The site on this DUF1870 family protein from Alloscardovia omnicolens poses a problem of mixed chemistry. Its helices and loops place oily and aromatic side chains beside charged and polar ones, and a binder must accommodate both. The candidate is a 75-residue minibinder with two helices joined by a loop. All structures and binding outcomes here come from computation, not measurement.

Target sequence: MNPAEFRLIRSILGSSRDELATYFHVNATSVLRWENGKYAIPDDVAAAMRLKLVMYNEALNLTINEYTATTPINQPITLTLWRSSTQYKKHNETNEQSYGEYIAFHAQLYKQLTHDGYTVIVNYYE

Starting binder: MKKERLEKQRDKLFNRALQLAEEEWEKFEDASDSDDDDGDGRRFSRKEFVRMVRSFYKSFMSLFEEHEERKKKRQ

Computed backbone of the complex, before any changes:
């Protein structure tokens, strides 16, 4: 895995460098240096990033298929989001996904459902 | 039951995640079959790598389950 691919996968996942640093048990500087090419990306880190992307895509596809299998095309789909990281964490204390990853997943869900022809309504909880 | 279908999807995703983790780990073992310690590029033991896979599974299943619950409330 080269620095460009690492950056693209991180952008798709919506993970910050600090969050990946915590996840991989390294300093945030190490993640920055992987992306700028100053450090070689360890093979186990590269494998974890690819696996995280695979799992992301499978969860996304399952969610899309559930909506499209059970929702007529003329019925709007509503996605309701937590407004902030603080609100997200308060209601999802045991979830290891960050708010940025949560938002990135919903962005892909919105993109795909609208591409499939659904009217998608997006709101914040409150 | 819709609950039973969700549990089957969870099990399917978990087993696939575990299979992928084992396949990726085998690549590391093959790459480090030399008798020296040049496998120093590894940040994780096998146990830590499998734990990381479980963490990914839990995180993405939480997102999937949230969407399933919202669909129930709208029906």
């Amino acid at each position: 895995m080269n620095p460009a691919e690492f950056r693209l996968i991180r952008s798709i996942l919506g993970s910050s460098r600090d969050e990946l640093a915590t996840y991989f048990h390294v300093n945030a500087t190490s993640v920055l240096r992987w992306e700028n090419g100053k450090y070689a990306i360890p093979d186990d880190v590269a494998a974890a990033m690819r696996l995280k992307l695979v799992m992301y895509n499978e969860a996304l596809n399952l969610t899309i298929n559930e909506y499209t299998a059970t929702t007529p095309i003329n019925q709007p789909i509503t996605l309701t989001l937590w407004r902030s990281s603080t609100q997200y964490k308060k209601h999802n204390e045991t979830n290891e996904q960050s708010y940025g990853e949560y938002i990135a997943f919903h962005a892909q869900l919105y993109k795909q459902l609208t591409h499939d022809g659904y009217t998608v309504i997006v709101n914040y909880y409150e | 039951m819709k609950k039973e279908r969700l549990e089957k999807q969870r099990d399917k995703l978990f087993n696939r995640a575990l299979q992928l983790a084992e396949e990726e780990w085998e690549k590391f073992e093959d790459a480090s079959d030399s008798d020296d310690d040049d496998g120093d590029g590894r940040r994780f033991s096998r146990k830590e790598f499998v734990r990381m896979v479980r963490s990914f599974y839990k995180s993405f299943m939480s997102l999937f389950e949230e969407h399933e619950e919202r669909k129930k409330k709208r029906q």

Each step makes substitutions in the baseline, the best binder so far. Initially this is the starting design, which has no reliably modelled position on the target.

Step 1 changes Arg16 to Asn and Arg43 to His, and the predicted effect is neutral. Removing these positive charges from the first helix and loop still leaves the placement uncertain, and neither substitution is kept.

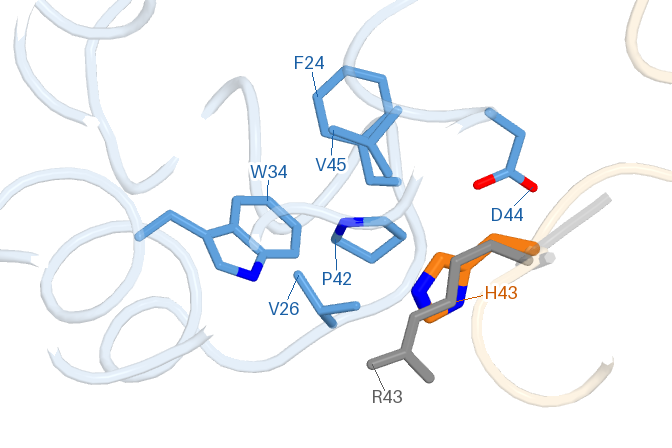
Binder Arg43 to His near target Trp34, Pro42 and Val45, with the old side chain gray, the new one orange and target residues blue. Each close-up shows one of several predicted models, with close polar atoms joined by dashes; the text goes by what most predictions agree on, which may be fewer bonds.

Step 2 combines Ala17 to Ile, Gly41 to Lys and His67 to Val. Predicted affinity is essentially unchanged. There is again no dependable pose to interpret, and the baseline stands.

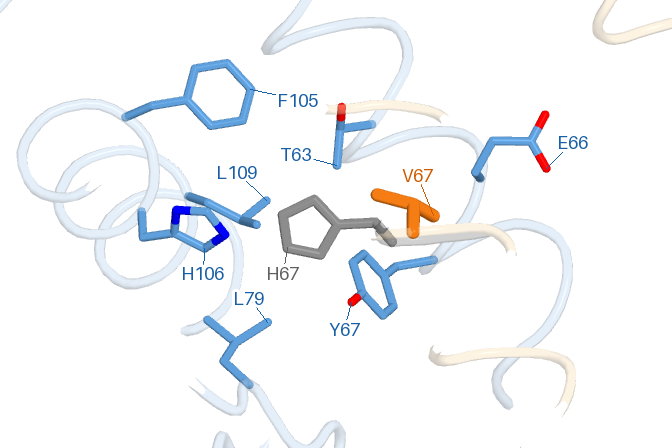
Binder His67 to Val near target Thr63, Tyr67 and His106.

Step 3, Lys2 to Arg with Arg43 to Ile, is favored by the calculation. A credible complex now appears. Arg2 forms a salt bridge with target Glu66, while Ile43 rests against target Pro42 and Val45 and hydrogen-bonds through its backbone to target Asp44. A branched hydrocarbon plausibly suits this nonpolar patch better than Arg or the earlier His, though its contribution is not isolated. Both substitutions enter the baseline.

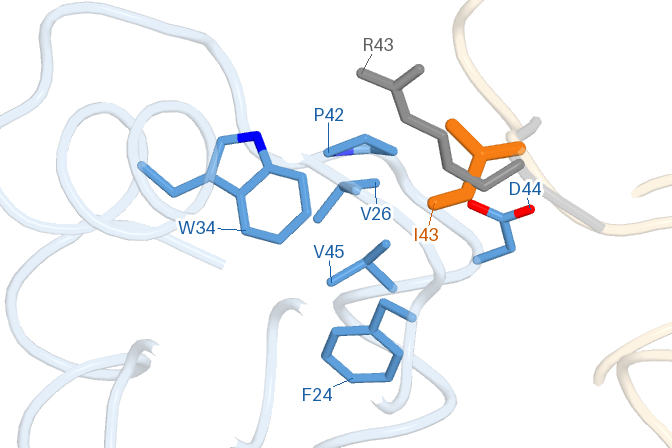
Binder Arg43 to Ile beside target Trp34, Pro42, Asp44 and Val45.

Step 4 takes Met52 to Tyr and yields a poorer predicted binder. In the second helix, Met52 lies against target Phe24 and Ala48; with Tyr, the pose becomes unreliable. A rigid ring may be too bulky for a space that flexible methionine fits. Met stays.

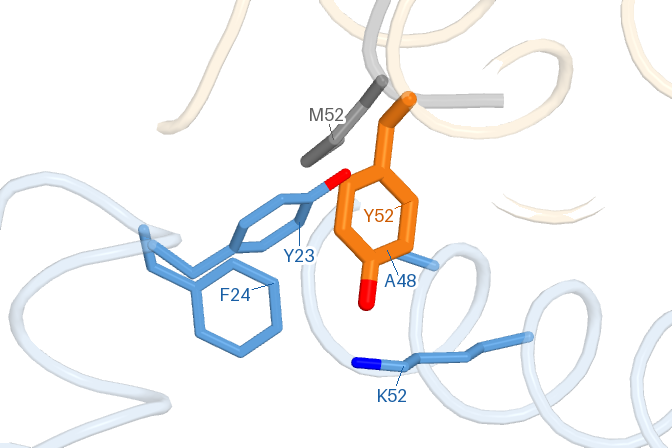
Binder Met52 to Tyr, overlaid on the earlier pose, with target Tyr23, Phe24, Ala48 and Lys52.

In step 5, Phe44 to Leu and Val53 to Gln are strongly disfavored by the calculation. The loop's Phe44 contacts target Phe24, Asp44 and Val45, whereas Val53 only grazes target Leu51 and Met55. The variant has no trustworthy pose and is dropped. Losing the aromatic ring could be responsible, as could placing a polar amide beside oily residues.

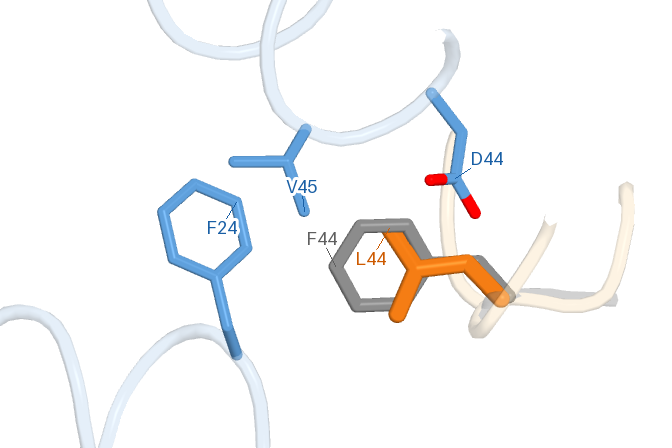
Binder Phe44 to Leu with target Phe24, Asp44 and Val45.

With Phe28 to Ile in step 6, predicted affinity rises. This first-helix position keeps its contacts with target Asp43 and Asp44 but leaves Ala47, and binder Val53 settles against target Leu51. The smaller side chain may let the helices seat more closely. Ile28 is carried forward.

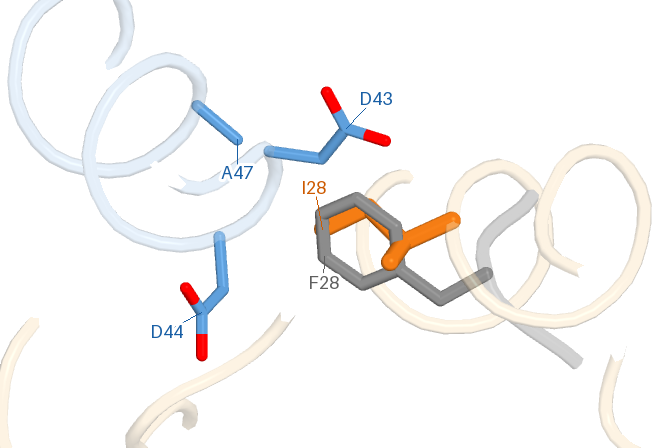
Binder Phe28 to Ile with target Asp43, Asp44 and Ala47.

Step 7 brings Leu13 to Phe, Met52 to Leu and Phe60 to Leu, together computed to be favorable. Phe13 reaches target Met55 and Glu58 in addition to Leu62. Leu52 retains target Phe24 and adds Tyr23, through both packing and a backbone hydrogen bond. Leu60 keeps target Met55, Tyr56 and Ala59 while releasing Lys52 and Gln97, and binder Ser59 now hydrogen-bonds to that Gln97. The gain may reflect a better distribution of hydrophobic bulk, and all three are kept.

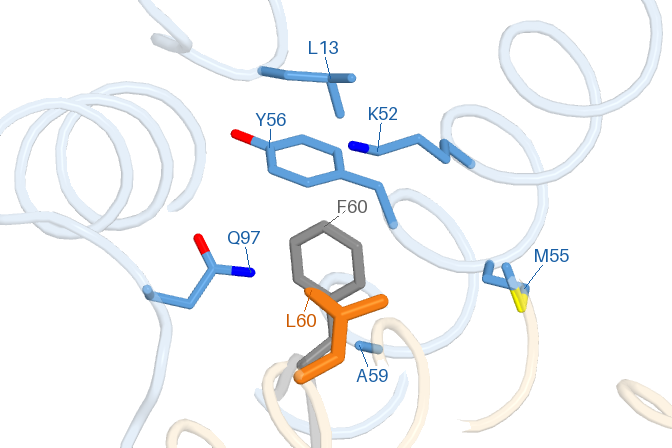
Binder Phe60 to Leu among target Lys52, Met55, Tyr56, Ala59 and Gln97.

In step 8, Arg42 to Ala, the predicted effect is negative. Both versions of this loop residue touch target Asp44, so the contacts do not explain the loss. General attraction between arginine and this acidic region is one possibility. Arg42 remains.

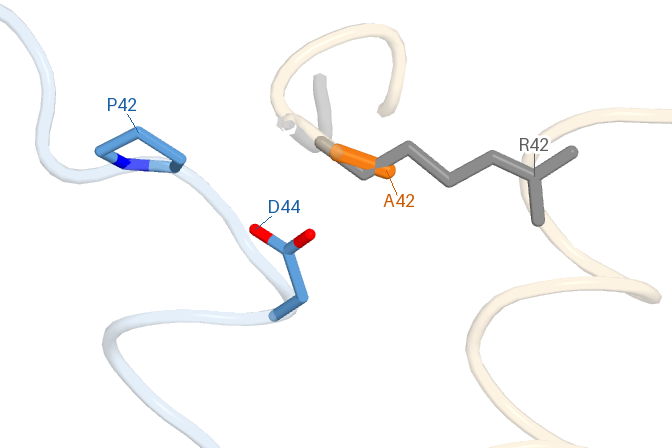
Binder Arg42 to Ala near target Pro42 and Asp44.

Step 9 returns Phe13 to Leu, and predicted affinity falls. Leucine still meets target Glu58 and Leu62 but no longer reaches Met55. This reversal isolates one part of step 7 and supports keeping Phe13, probably because its ring covers more nonpolar surface.

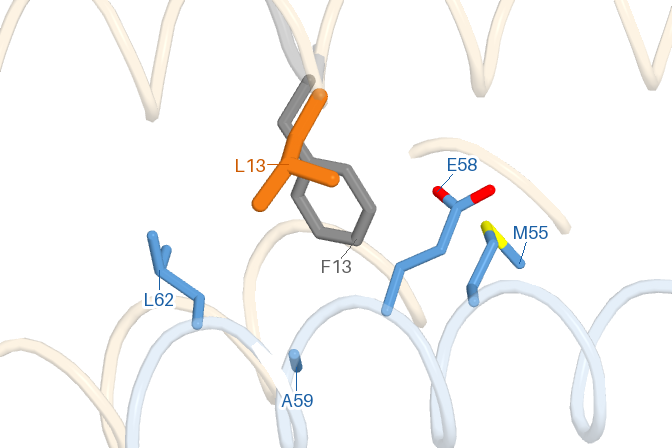
Binder Phe13 to Leu with target Met55, Glu58, Ala59 and Leu62.

Step 10, Lys71 to His, gives a better predicted binder. Near the end of the second helix, histidine preserves lysine's hydrogen bonds to target Thr70 and the Glu66 backbone, and adds packing against target Tyr67. A polar ring seems well suited to doing both jobs. Elsewhere, binder Tyr57 gains target Met55 and Glu58 as Phe13 loses them, so the benefit may not be purely local. His71 joins the baseline.

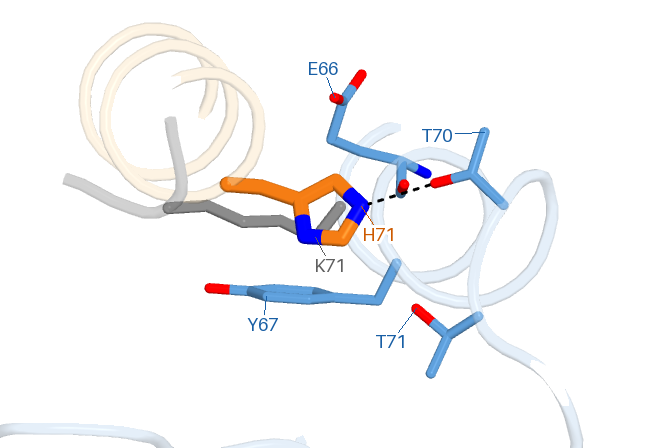
Binder Lys71 to His with target Glu66, Tyr67 and Thr70.

Step 11 combines Glu24 to Asp, Ile28 to Met and Leu60 to Asp, which are computed to be unfavorable. The shorter Asp24 loses target Ala47, while Met28 adds target Asp43. Asp60 hydrogen-bonds to target Gln97 and the Tyr56 backbone but gives up Ala59 and Phe105. Those bonds may not repay the cost of burying a charge among hydrophobic residues, although no single substitution can be blamed. The set is discarded.

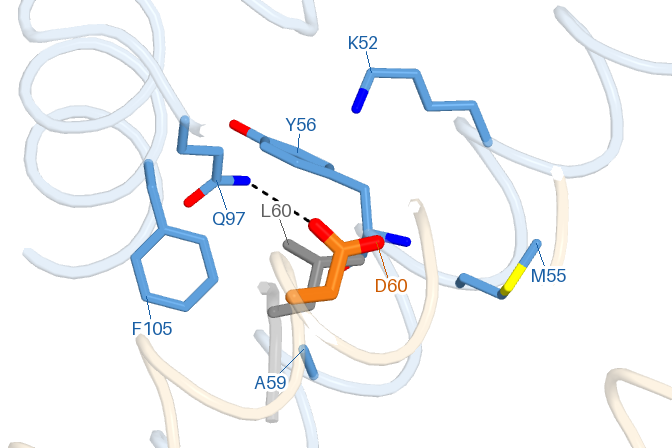
Binder Leu60 to Asp among target Met55, Tyr56, Ala59, Gln97 and Phe105.

Asp38 to Glu, in step 12, leaves predicted affinity about level. Neither acid makes lasting contact with the target from this loop position, and binder Phe13 slips off target Leu62 without evident cost. The baseline is unchanged.

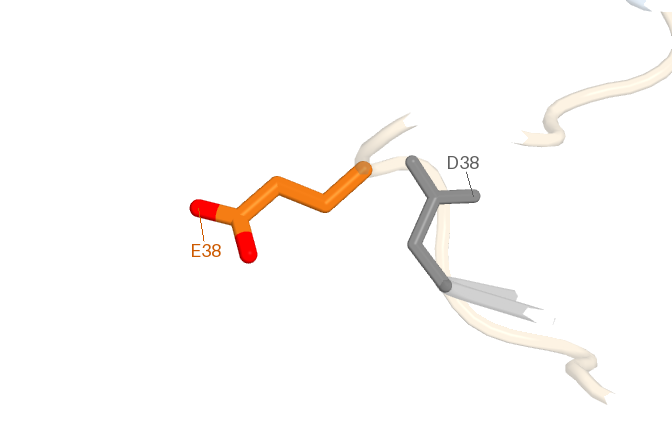
Binder Asp38 to Glu, with the old binder overlaid on the new pose and no target residue close enough to draw.

Step 13 changes Val53 to Ile, to little predicted effect. The extra carbon reaches target Ala48 alongside Leu51 and Met55, but binder Ser59 loses its backbone hydrogen bond to target Asn95, and binder Arg74 its packing against target Thr78. These shifts may cancel, and Val is retained.

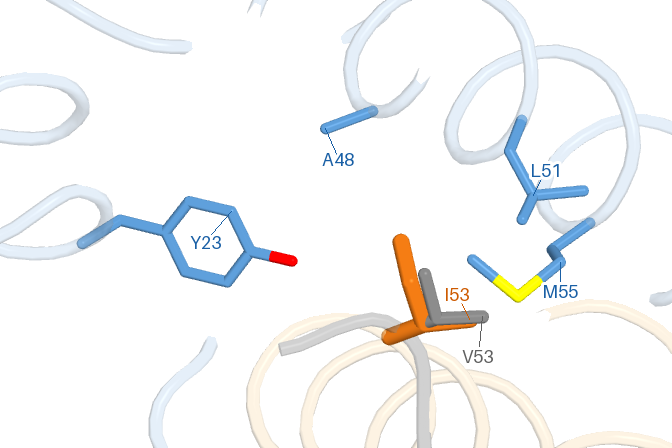
Binder Val53 to Ile with target Ala48, Leu51 and Met55.

Step 14 makes Glu24 to Leu, Arg42 to Gly and Phe56 to Tyr, and the calculation disfavors the combination. Leu24 keeps target Ala47 and Leu51, and Tyr56 keeps target Tyr23, Lys52 and Met55, but Gly42 only brushes the target. Binder Tyr57 and Ser59 also lose hydrogen bonds to target Glu58 and Asn95, respectively. Given step 8, removing Arg42 is a plausible contributor. None is adopted.

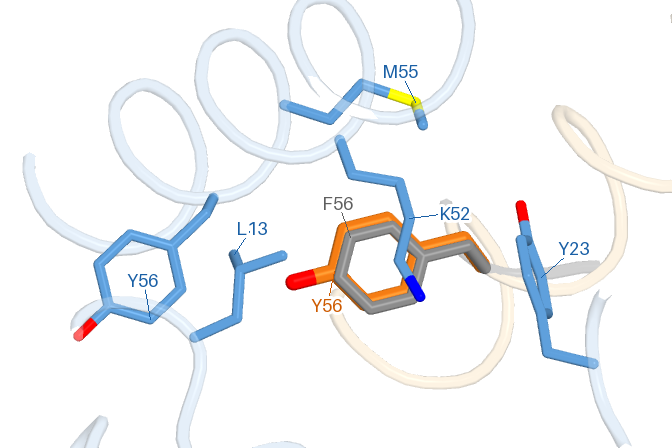
Binder Phe56 to Tyr with target Tyr23, Lys52 and Met55.

Step 15 pairs Glu24 to Lys with Phe64 to Leu, and predicted affinity falls sharply. Lys24 touches the same target residues as Glu, while Leu64 keeps target Leu62 and Thr63 and adds Ala59. Other contacts reshuffle, with binder Tyr57 again losing its bond to target Glu58, but they hardly explain so large a drop. Either the charge reversal or the missing ring may matter, and both substitutions are rejected.

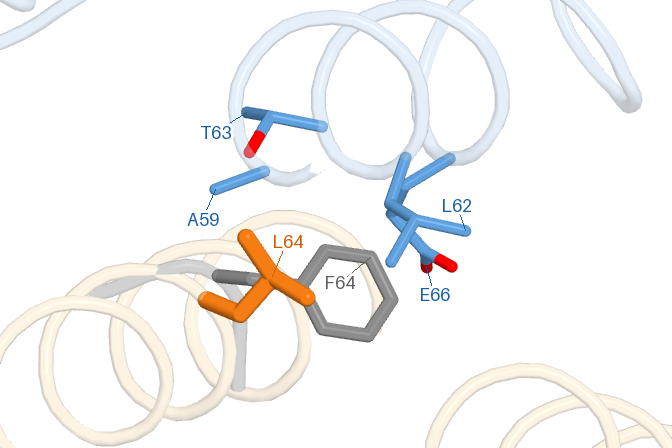
Binder Phe64 to Leu with target Ala59, Leu62 and Thr63.

In step 16, Asp40 to Ala is computed to be roughly neutral. Aspartate has no persistent partner, and alanine merely skims target residues Ala40 through Asp43, apparently too lightly to matter. Asp40 stays.

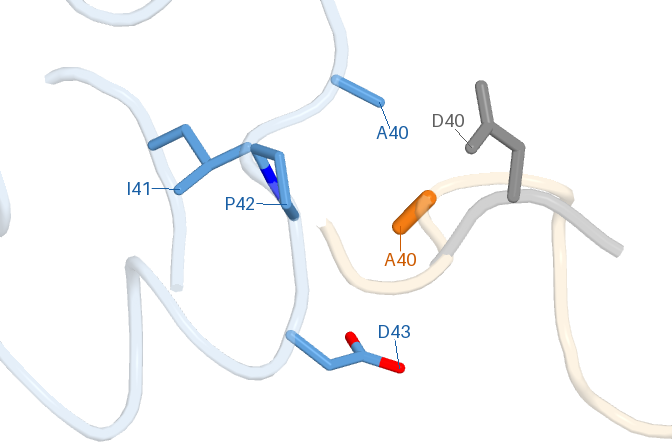
Binder Asp40 to Ala, with the old binder overlaid on the new pose, near target Ala40, Ile41, Pro42 and Asp43.

The best design is the step 10 baseline, a far better predicted binder than the start, with a confidently modelled interface. It carries Arg2, Phe13, Ile28, Ile43, Leu52, Leu60 and His71, although Arg2's salt bridge does not persist.

Final binder: MRKERLEKQRDKFFNRALQLAEEEWEKIEDASDSDDDDGDGRIFSRKEFVRLVRSFYKSLMSLFEEHEERHKKRQ

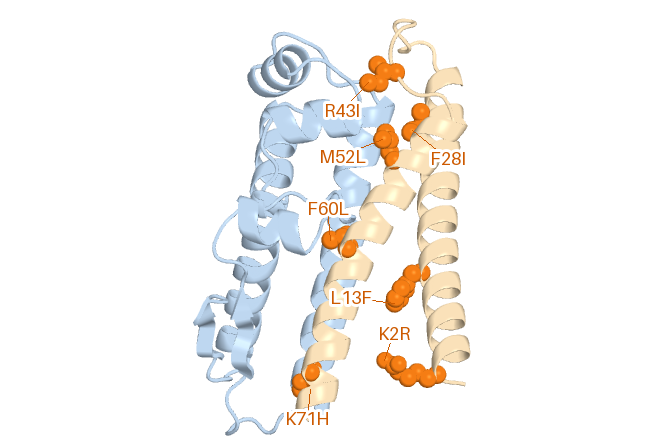
The final complex, with the target pale blue, the binder pale orange and side chains that differ from the start as orange spheres.

For this target, the predictions favor a hydrophobic binder face with polar edges. In the loop, binder Ile43 and Phe44 cover target Phe24, Trp34, Pro42 and Val45 and offer backbone hydrogen bonds to target Asp44, with binder Arg42 alongside. Along the second helix, binder Phe49, Leu52, Val53, Phe56, Leu60, Leu63 and Phe64 follow the surface formed by target Tyr23, Leu51, Met55, Ala59, Leu62 and Phe105. Farther along, polar rings at binder His67 and His71 combine packing on target Tyr67 with hydrogen bonding.

Single substitutions give the firmest guidance: the calculation prefers Phe over Leu at binder position 13, Ile over Phe at 28, Arg over Ala at 42 and His over Lys at 71. It argues against Tyr at 52, and is indifferent to Ile at 53 and the changes tried at 38 and 40. With less certainty, because these were tested only in combinations, it favors keeping Glu24, Phe44 and Phe64 and avoiding polar or charged side chains at 53 and 60.